Student: What surface does this binder cover? The target is a bacterial TonB family protein, possibly just one domain of it, and the binder is a 70-residue minibinder.

Target sequence: MRGGLNNRGPAASGGSGKAARSREEIELIFDRNKGRIYSLYACALRDNAELQGKLVLEFTIAPSGEVTMCRVVSSELKDPDLERKIIALVRLFRFDPKDVDSVTTTKPIDFFPA

Starting binder: MSDEELLERVERRLEFNMKVIDELIEEADEFRRDGDEKQAEITQRKLYVMVDQYFDLYNLKEELERRIKQ

Predicted structure:
């Protein structure tokens, strides 16, 4: 004997919305540019031998692939000239144009003398 | 020319290139504030070239320093 109605409301299952630019792509572009980032750090290190620490950037990538904003969220470097140069370099990154939403995210970068 | 003399020349070029990079960053920021997107894009392309040249010169500097330390 089957009793009762089994009625549940719609369950939101985890279908994704519009595609988002992947973290993996972001990491790839930073990896391709790490030599440039490191050369700027190494230049600053010559003038300040104790320069080291974590830099956290926040930046926005438009669907066009352009970086439309980049700023320092936190910095253990405390070297504004180096930070300004790294910001300028990140603004030069070119991501592939994609039909995705703009994304604002962070990237921590660790700077330590080799 | 000695490796030390060449290193000094490369270091002067690196310093000059970084000054140009600084100037181009400021110029691009000024064009963006003025809404001149065409000139800002032109300036960004120049800046990309100068950063690549800086990186190449930096690698040469590193090689010269290794040779001198031996």
């Amino acid at each position: 004997m089957r009793g009762g109605l089994n009625n549940r409301g719609p369950a939101a299952s985890g279908g994704s919305g519009k595609a988002a630019r992947s973290r993996e792509e972001i990491e790839l572009i930073f990896d391709r540019n790490k030599g440039r980032i490191y050369s700027l750090y190494a230049c600053a290190l010559r003038d300040n031998a104790e320069l080291q620490g974590k830099l956290v950037l926040e930046f926005t990538i438009a669907p066009s692939g352009e970086v439309t904003m980049c700023r320092v969220v936190s910095s253990e470097l405390k070297d504004p000239d180096l930070e300004r140069k790294i910001i300028a370099l990140v603004r030069l990154f070119r991501f592939d144009p994609k039909d995705v939403d703009s994304v604002t995210t962070t990237k921590p970068i660790d700077f330590f003398p080799a | 020319m000695s490796d030390e003399e060449l290193l000094e020349r490369v270091e002067r070029r690196l310093e000059f290139n970084m000054k140009v990079i600084d100037e181009l960053i400021e110029e691009a920021d000024e064009f963006r504030r003025d809404g001149d997107e065409k000139q800002a894009e032109i300036t960004q392309r120049k800046l990309y070239v100068m950063v690549d040249q800086y990186f190449d010169l930096y690698n040469l500097k590193e090689e010269l320093e290794r040779r001198i330390k031996q």

Tutor: Two binder helices lie across a mostly helical face of the target, where L40, A42 and L92 offer nonpolar surface among the positive charges of R36, R46, R84 and K85. Every structure and binding effect here is computed, and none is measured. Mutations are always in the binder, and each candidate is compared with the baseline, the best design so far.

Student: Binder E11 forms a salt bridge with target R46, Y54 rests on L40, and Y58 on S39 and A42. After E11→I/Y54→F/Y58→L, is binding more or less avid?

Tutor: Less avid, the prediction says, with no reliable placement on the target. Losing a charge pair and two hydroxyls could each matter, but their effects can't be separated.

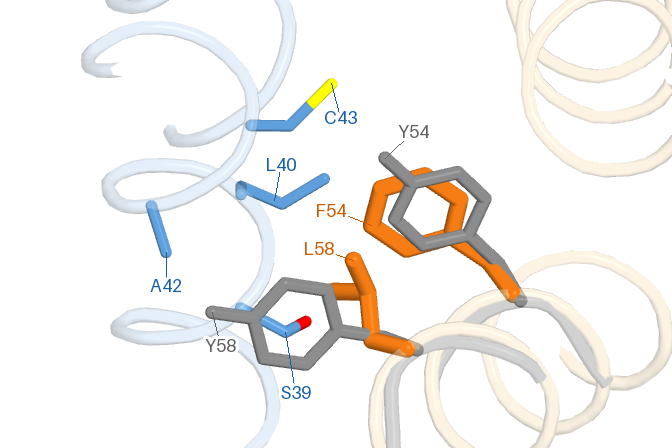
Y54→F and Y58→L overlaid on the baseline pose near target S39, L40, A42 and C43, with old side chains gray, new ones orange and target residues blue. These views use one predicted model apiece and draw its polar contacts as dashes; the discussion ignores those that don't recur across predictions.

Student: Binder R32 sits near the like charge of target R91, Y48 contacts L92, and E65 pairs with R46. Does R32→W/Y48→D/E65→R reduce the hold?

Tutor: Yes, the predicted hold is reduced and the pose is uncertain. A charge beside leucine and an arginine facing arginine are both plausible liabilities.

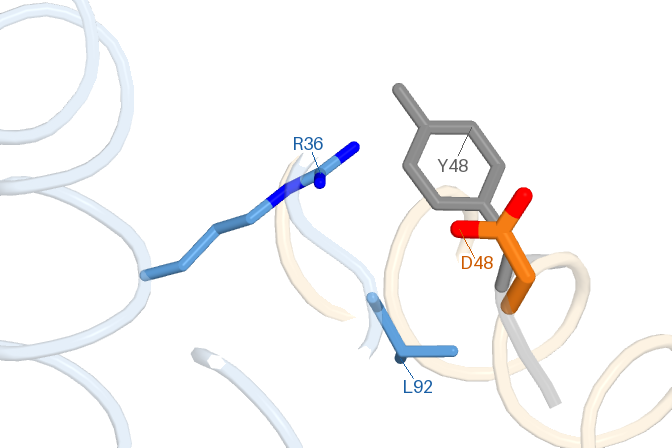
Y48→D with target R36 and L92.

Student: If we swap in E11→A/D22→L/F55→Y, does it hold differently? E11 pairs with target R46, D22 pairs with R84 and K85 near the acidic D81, and F55 lies against G35 and R36.

Tutor: Yes, it is expected to lose hold, and no clear pose emerges. Stripping acids from opposite a basic surface may be the cost.

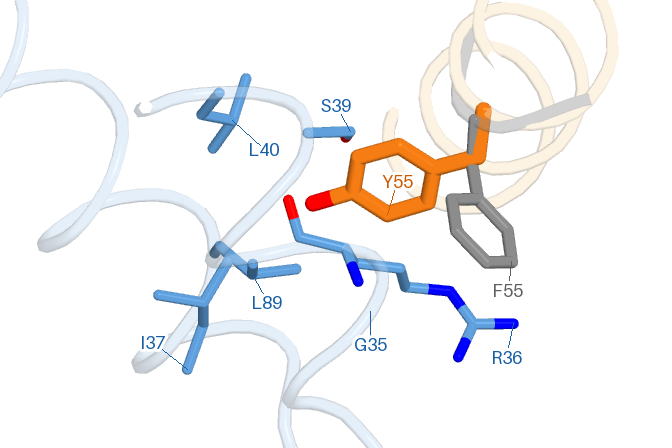
F55→Y overlaid on the baseline pose near target G35, R36 and S39.

Student: V51 touches target L92, F55 touches G35 and R36, and Y58 touches S39 and A42. What's the effect of V51→L/F55→L/Y58→F?

Tutor: Positive, as modelled, so this becomes the baseline. The binder shifts, and L51 nestles among target R36, S39, L40 and L89. L55 meets G35 and Y38, both leucines make backbone hydrogen bonds with S39, and F58 covers Y38 and A42. Binder M18 moves from K85 to C43, and D22 loses R84. The three nonpolar side chains probably fit this face better as a group.

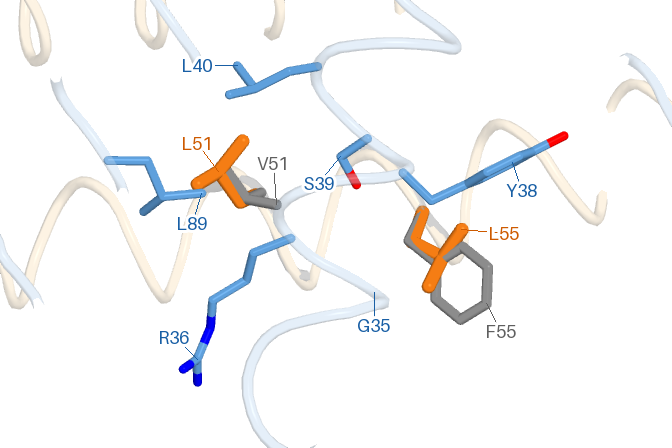
V51→L and F55→L, with the old binder overlaid on the new pose, near target G35, R36, Y38, S39, L40 and L89.

Student: Now E11 only grazes target R46, R32 lies on L92 near R94, and L51 occupies that site by L40 and L89. Is E11→Q/R32→V/L51→V going to bind worse?

Tutor: Yes, far worse by prediction, without a dependable pose. Valine may be too short to fill the site, though two other mutations accompany it.

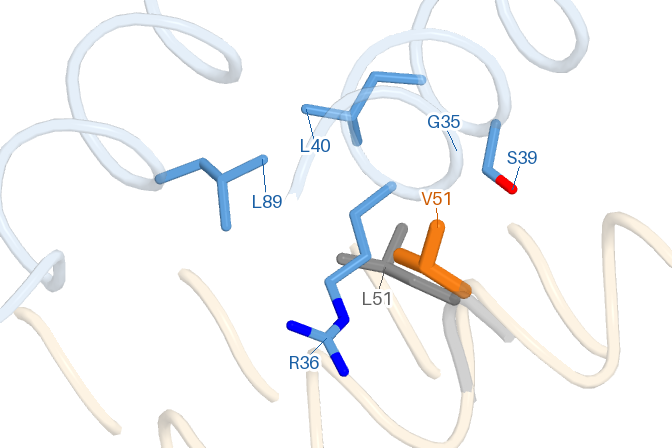
L51→V overlaid on the baseline pose near target R36, S39, L40 and L89.

Student: M18 rests against target C43. After M18→D alone, is binding more or less avid?

Tutor: Much less avid, it seems from the model, which cannot place the binder with confidence. Aspartate is short and costly to shield from water, so this contact probably needs methionine's nonpolar reach.

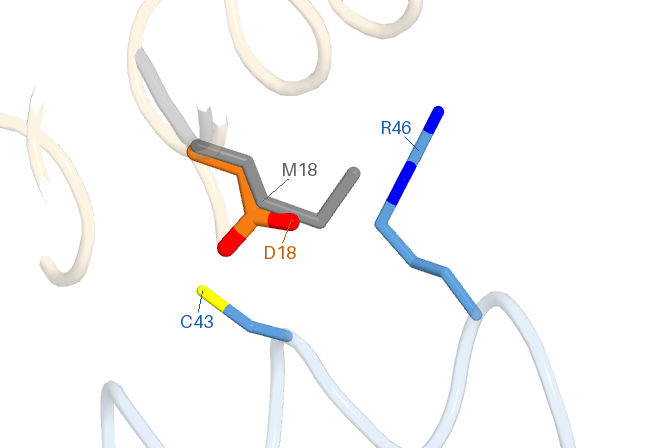
M18→D overlaid on the baseline pose near target C43 and R46.

Student: L14 brushes target R46, M18 meets C43, and L51 sits by L40 and L89. Does L14→M/M18→F/L51→I reduce the hold?

Tutor: Yes, the computed hold drops sharply and the pose is unresolved. All three stay hydrophobic, so shape may matter too: phenylalanine is stiffer than methionine, and isoleucine branches closer to the backbone than leucine.

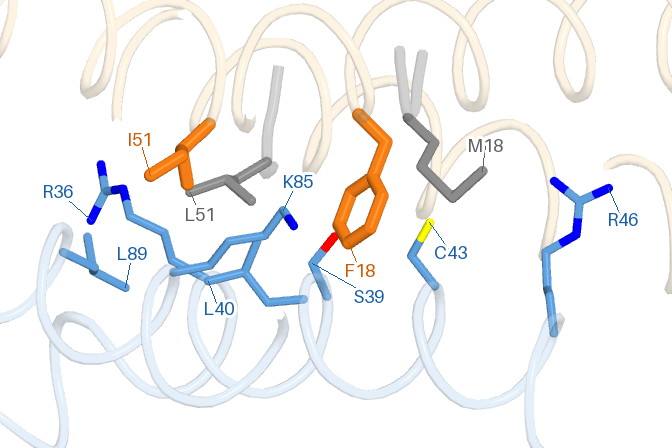
L51→I and M18→F with target S39, L40, C43, K85 and L89.

Student: D52 makes a salt bridge with target R36. If we swap in D52→K, does it hold differently?

Tutor: Yes, it is predicted to lose much of its hold, with no settled pose. The likely cause is that attraction to the arginine turns into repulsion.

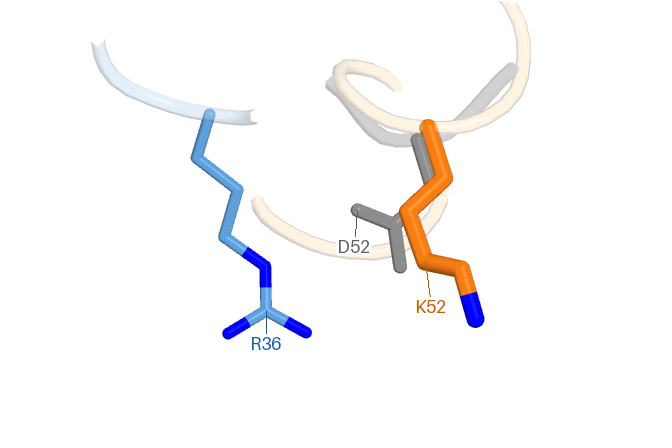
D52→K overlaid on the baseline pose beside target R36.

Student: D29 skims target R84 and A88, Y48 leans on R36 and L89, and D52 pairs with R36. What's the effect of D29→R/Y48→K/D52→E?

Tutor: Strongly negative in the calculation, which finds no trustworthy pose. Two new positive charges near target arginines are suspect, and the longer acid at 52 may also fit poorly.

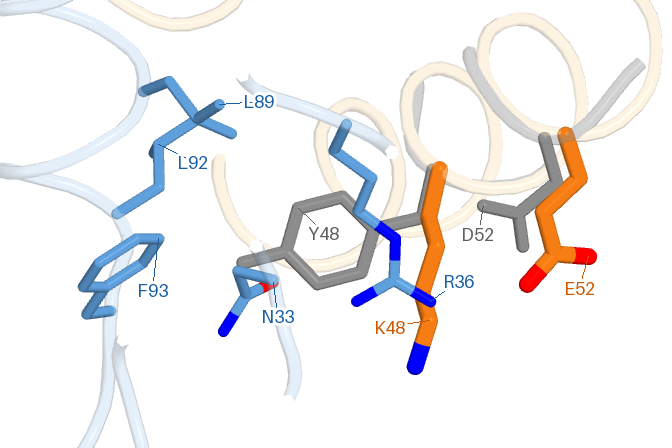
Y48→K and D52→E overlaid on the baseline pose near target N33, R36, L89 and L92.

Student: Binder E37 pairs with target R94, D52 with R36, and L55 contacts G35, Y38 and S39. Is E37→L/D52→L/L55→V going to bind worse?

Tutor: Yes, it is expected to be far worse, and its placement is unclear. Removing acids while shortening a packing side chain could weaken several places at once.

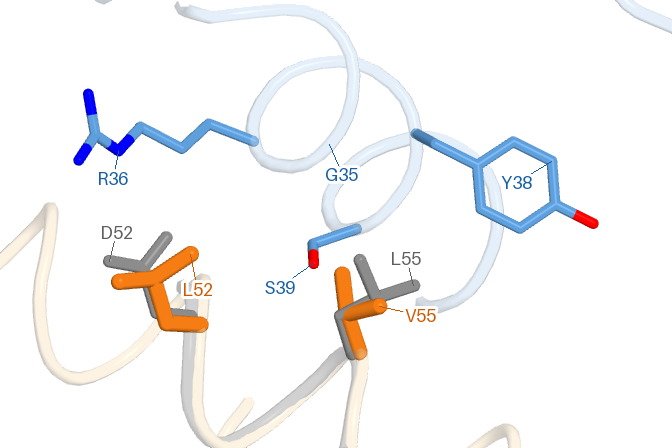
L55→V and D52→L overlaid on the baseline pose near target G35, R36, Y38 and S39.

Student: E62 has no consistent partner on the target. After E62→R, is binding more or less avid?

Tutor: Much more avid, the prediction says, and it joins the baseline. R62 lies against target A114 and hydrogen-bonds to its backbone, while L55 loses touch with Y38. A114 ends the modelled chain, so its neighborhood may prefer a hydrogen-bond donor to an acid. That might not carry over to a longer target.

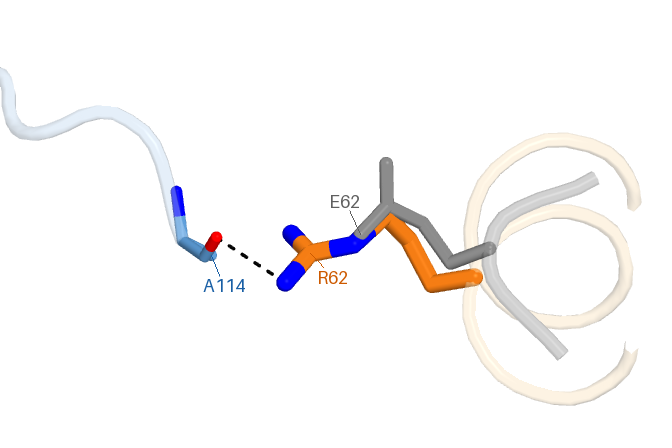
E62→R with target A114.

Student: D29 grazes target A88, Y48 contacts R36 and L89, and F58 covers Y38 and A42. Does D29→F/Y48→L/F58→M reduce the hold?

Tutor: Yes, the modelled hold is reduced. F29 gains packing on target A88 and R91, and binder E15 and Y54 form a salt bridge and a hydrogen bond with R46. But L48 misses L89, M58 misses Y38, and R62 no longer rests on A114. The two lost rings may have covered surface their replacements cannot.

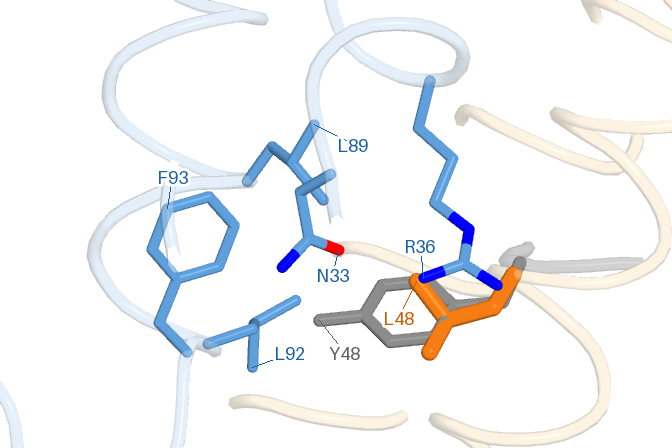
Y48→L with target R36, L89 and L92.

Student: Y54 lies across target S39, A42 and C43. If we swap in Y54→F, does it hold differently?

Tutor: Yes, the predicted loss is large, and the pose becomes uncertain. Only a hydroxyl is removed, and the baseline's contacts don't explain its importance. Its hydrogen bond to target R46 in the previous candidate is a possible clue.

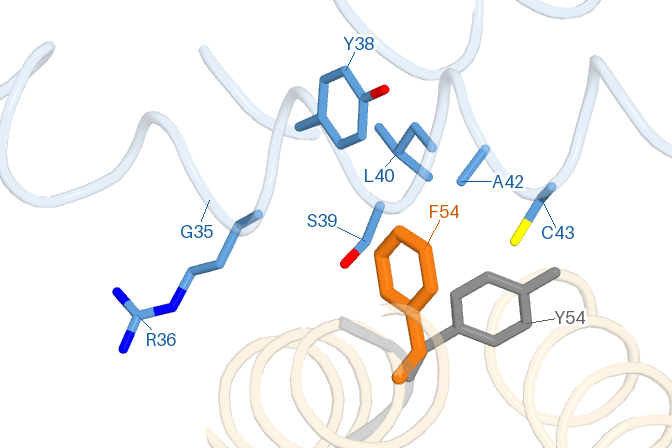
Y54→F overlaid on the baseline pose near target S39, A42 and C43.

Student: E11 is again paired with target R46, E15 just reaches it, and R62 contacts A114. What's the effect of E11→N/E15→D/R62→Q?

Tutor: Neutral, as computed, so the baseline stays. Q62 has no lasting contact, but target R46 gains a salt bridge from D15, hydrogen bonds from N11 and Y54, and packing from L14. Those gains may offset the losses, or simply being rid of the acid at 62 may be much of what counts.

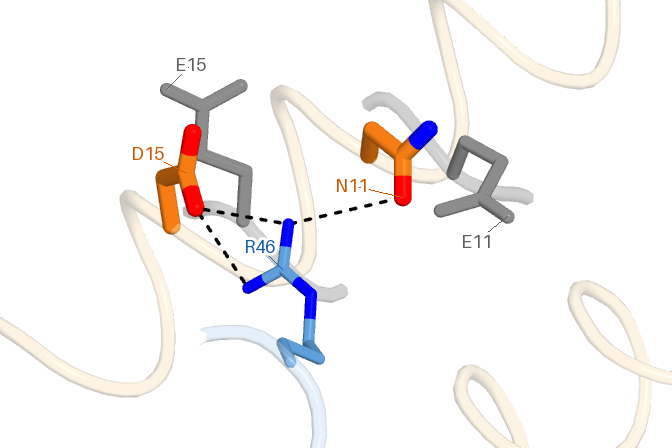
E11→N and E15→D with target R46.

Student: R9 has no regular target contact, E15 grazes R46, and D29 grazes A88. Is R9→E/E15→D/D29→E going to bind worse?

Tutor: No, it is predicted to bind better, and it becomes the baseline. D15 forms a salt bridge with target R46, which binder L14 and Y54 also engage. E29 pairs with R84 and lies along R84 and A88. E9 remains without a partner, R32 gains packing on target E66, and R62 loses it on A114. Acids of suitable length probably help, though no single mutation can take the credit.

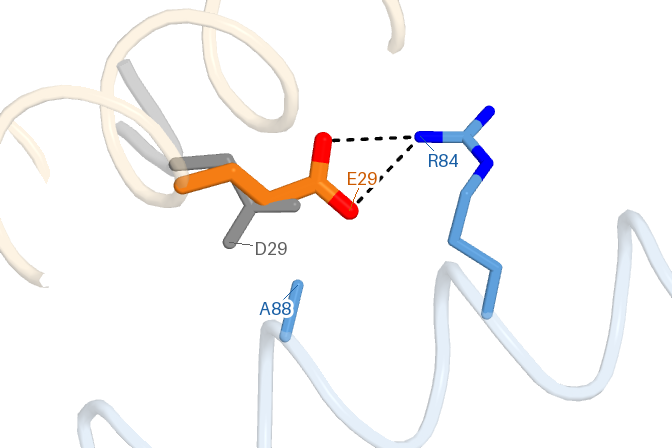
D29→E with target R84 and A88.

Student: M18 touches target C43, I25 touches K85, and L51 sits among R36, S39, L40 and L89. After M18→W/I25→Q/L51→S, is binding more or less avid?

Tutor: Far less avid, the model suggests, with no convincing pose. Tryptophan may crowd its site, while glutamine and serine give up nonpolar packing.

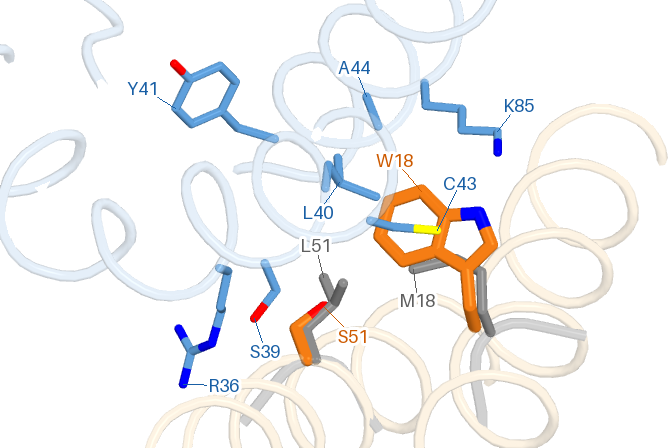
L51→S and M18→W overlaid on the baseline pose near target S39, L40, C43 and K85.

Student: D15 pairs with target R46 and D22 with K85, while E26 has no stable partner. Does D15→Y/D22→M/E26→D reduce the hold?

Tutor: Yes, the expected hold falls steeply. Y15 hardly reaches target R46, and M22 only lies against K85. D26 gains a salt bridge with R84, but binder L14, E29 and R32 all lose packing. The new charge pair apparently cannot replace what is lost.

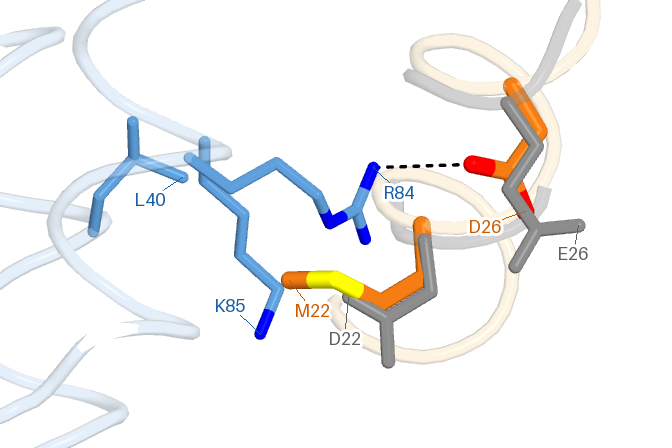
D22→M and E26→D with target R84 and K85.

Student: M18 meets target C43, and L51 sits by L40 and L89. R32, though near R91's like charge, pairs with E66, rests on L92, and hydrogen-bonds to the backbones of V67 and R91. If we swap in M18→Y/R32→N/L51→P, does it hold differently?

Tutor: Yes, it is predicted to lose much of its hold. The binder shifts, and Y18 contacts target L40 and C43 and hydrogen-bonds to K85. But N32 only brushes R91, P51 has no persistent contact, and E11 and L14 leave R46. Asparagine probably lacks arginine's reach, and proline may distort the helix.

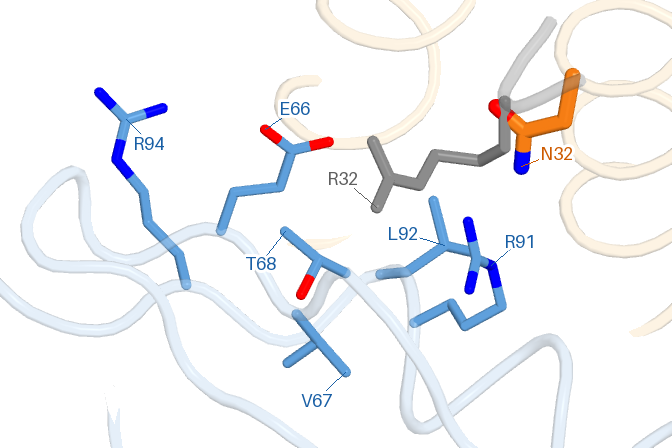
R32→N with target E66, V67, R91 and L92.

Student: Which design comes out best overall?

Tutor: The one carrying R9→E/E15→D/D29→E/V51→L/F55→L/Y58→F/E62→R. Its interface is modelled with confidence, and it is predicted to bind far better than the start.

Final binder: MSDEELLEEVERRLDFNMKVIDELIEEAEEFRRDGDEKQAEITQRKLYVMLDQYLDLFNLKRELERRIKQ

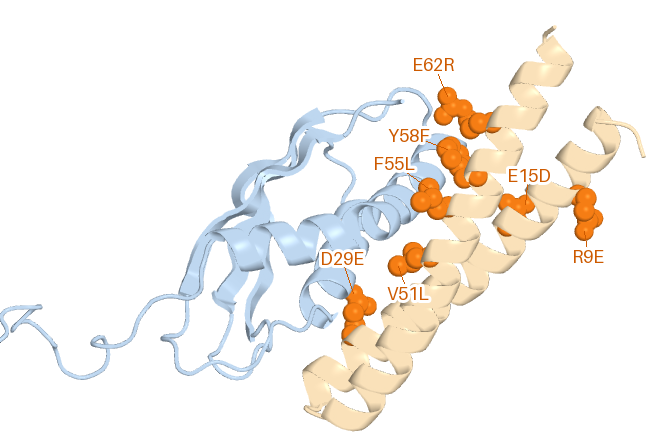
The whole final complex, with the target pale blue, the binder pale orange and side chains that differ from the start as orange spheres.

Student: So what does this target want from a binder?

Tutor: The predictions favor a closely fitted nonpolar center. Binder L51 sits by target L40 and L89, L55 and F58 flank Y38, Y48 covers R36 and L89, and M18 meets C43. Y54 spans S39, A42 and C43, with its hydroxyl available to R46.

Around that center, they favor acids facing the target's bases: E11 and D15 at R46, D22 at K85, E29 at R84, and D52 at R36. Arginine suits position 32, where it reaches target E66 and nearby backbone. It also beats glutamate at 62, although its packing on A114 does not persist.

The clearest things to avoid, each predicted to be costly alone, are aspartate at 18, lysine at 52 and phenylalanine at 54. The predictions also lean against rings at 18, replacing leucine at 51, and giving up the aromatics at 48 and 58, but that evidence comes only from combined mutations.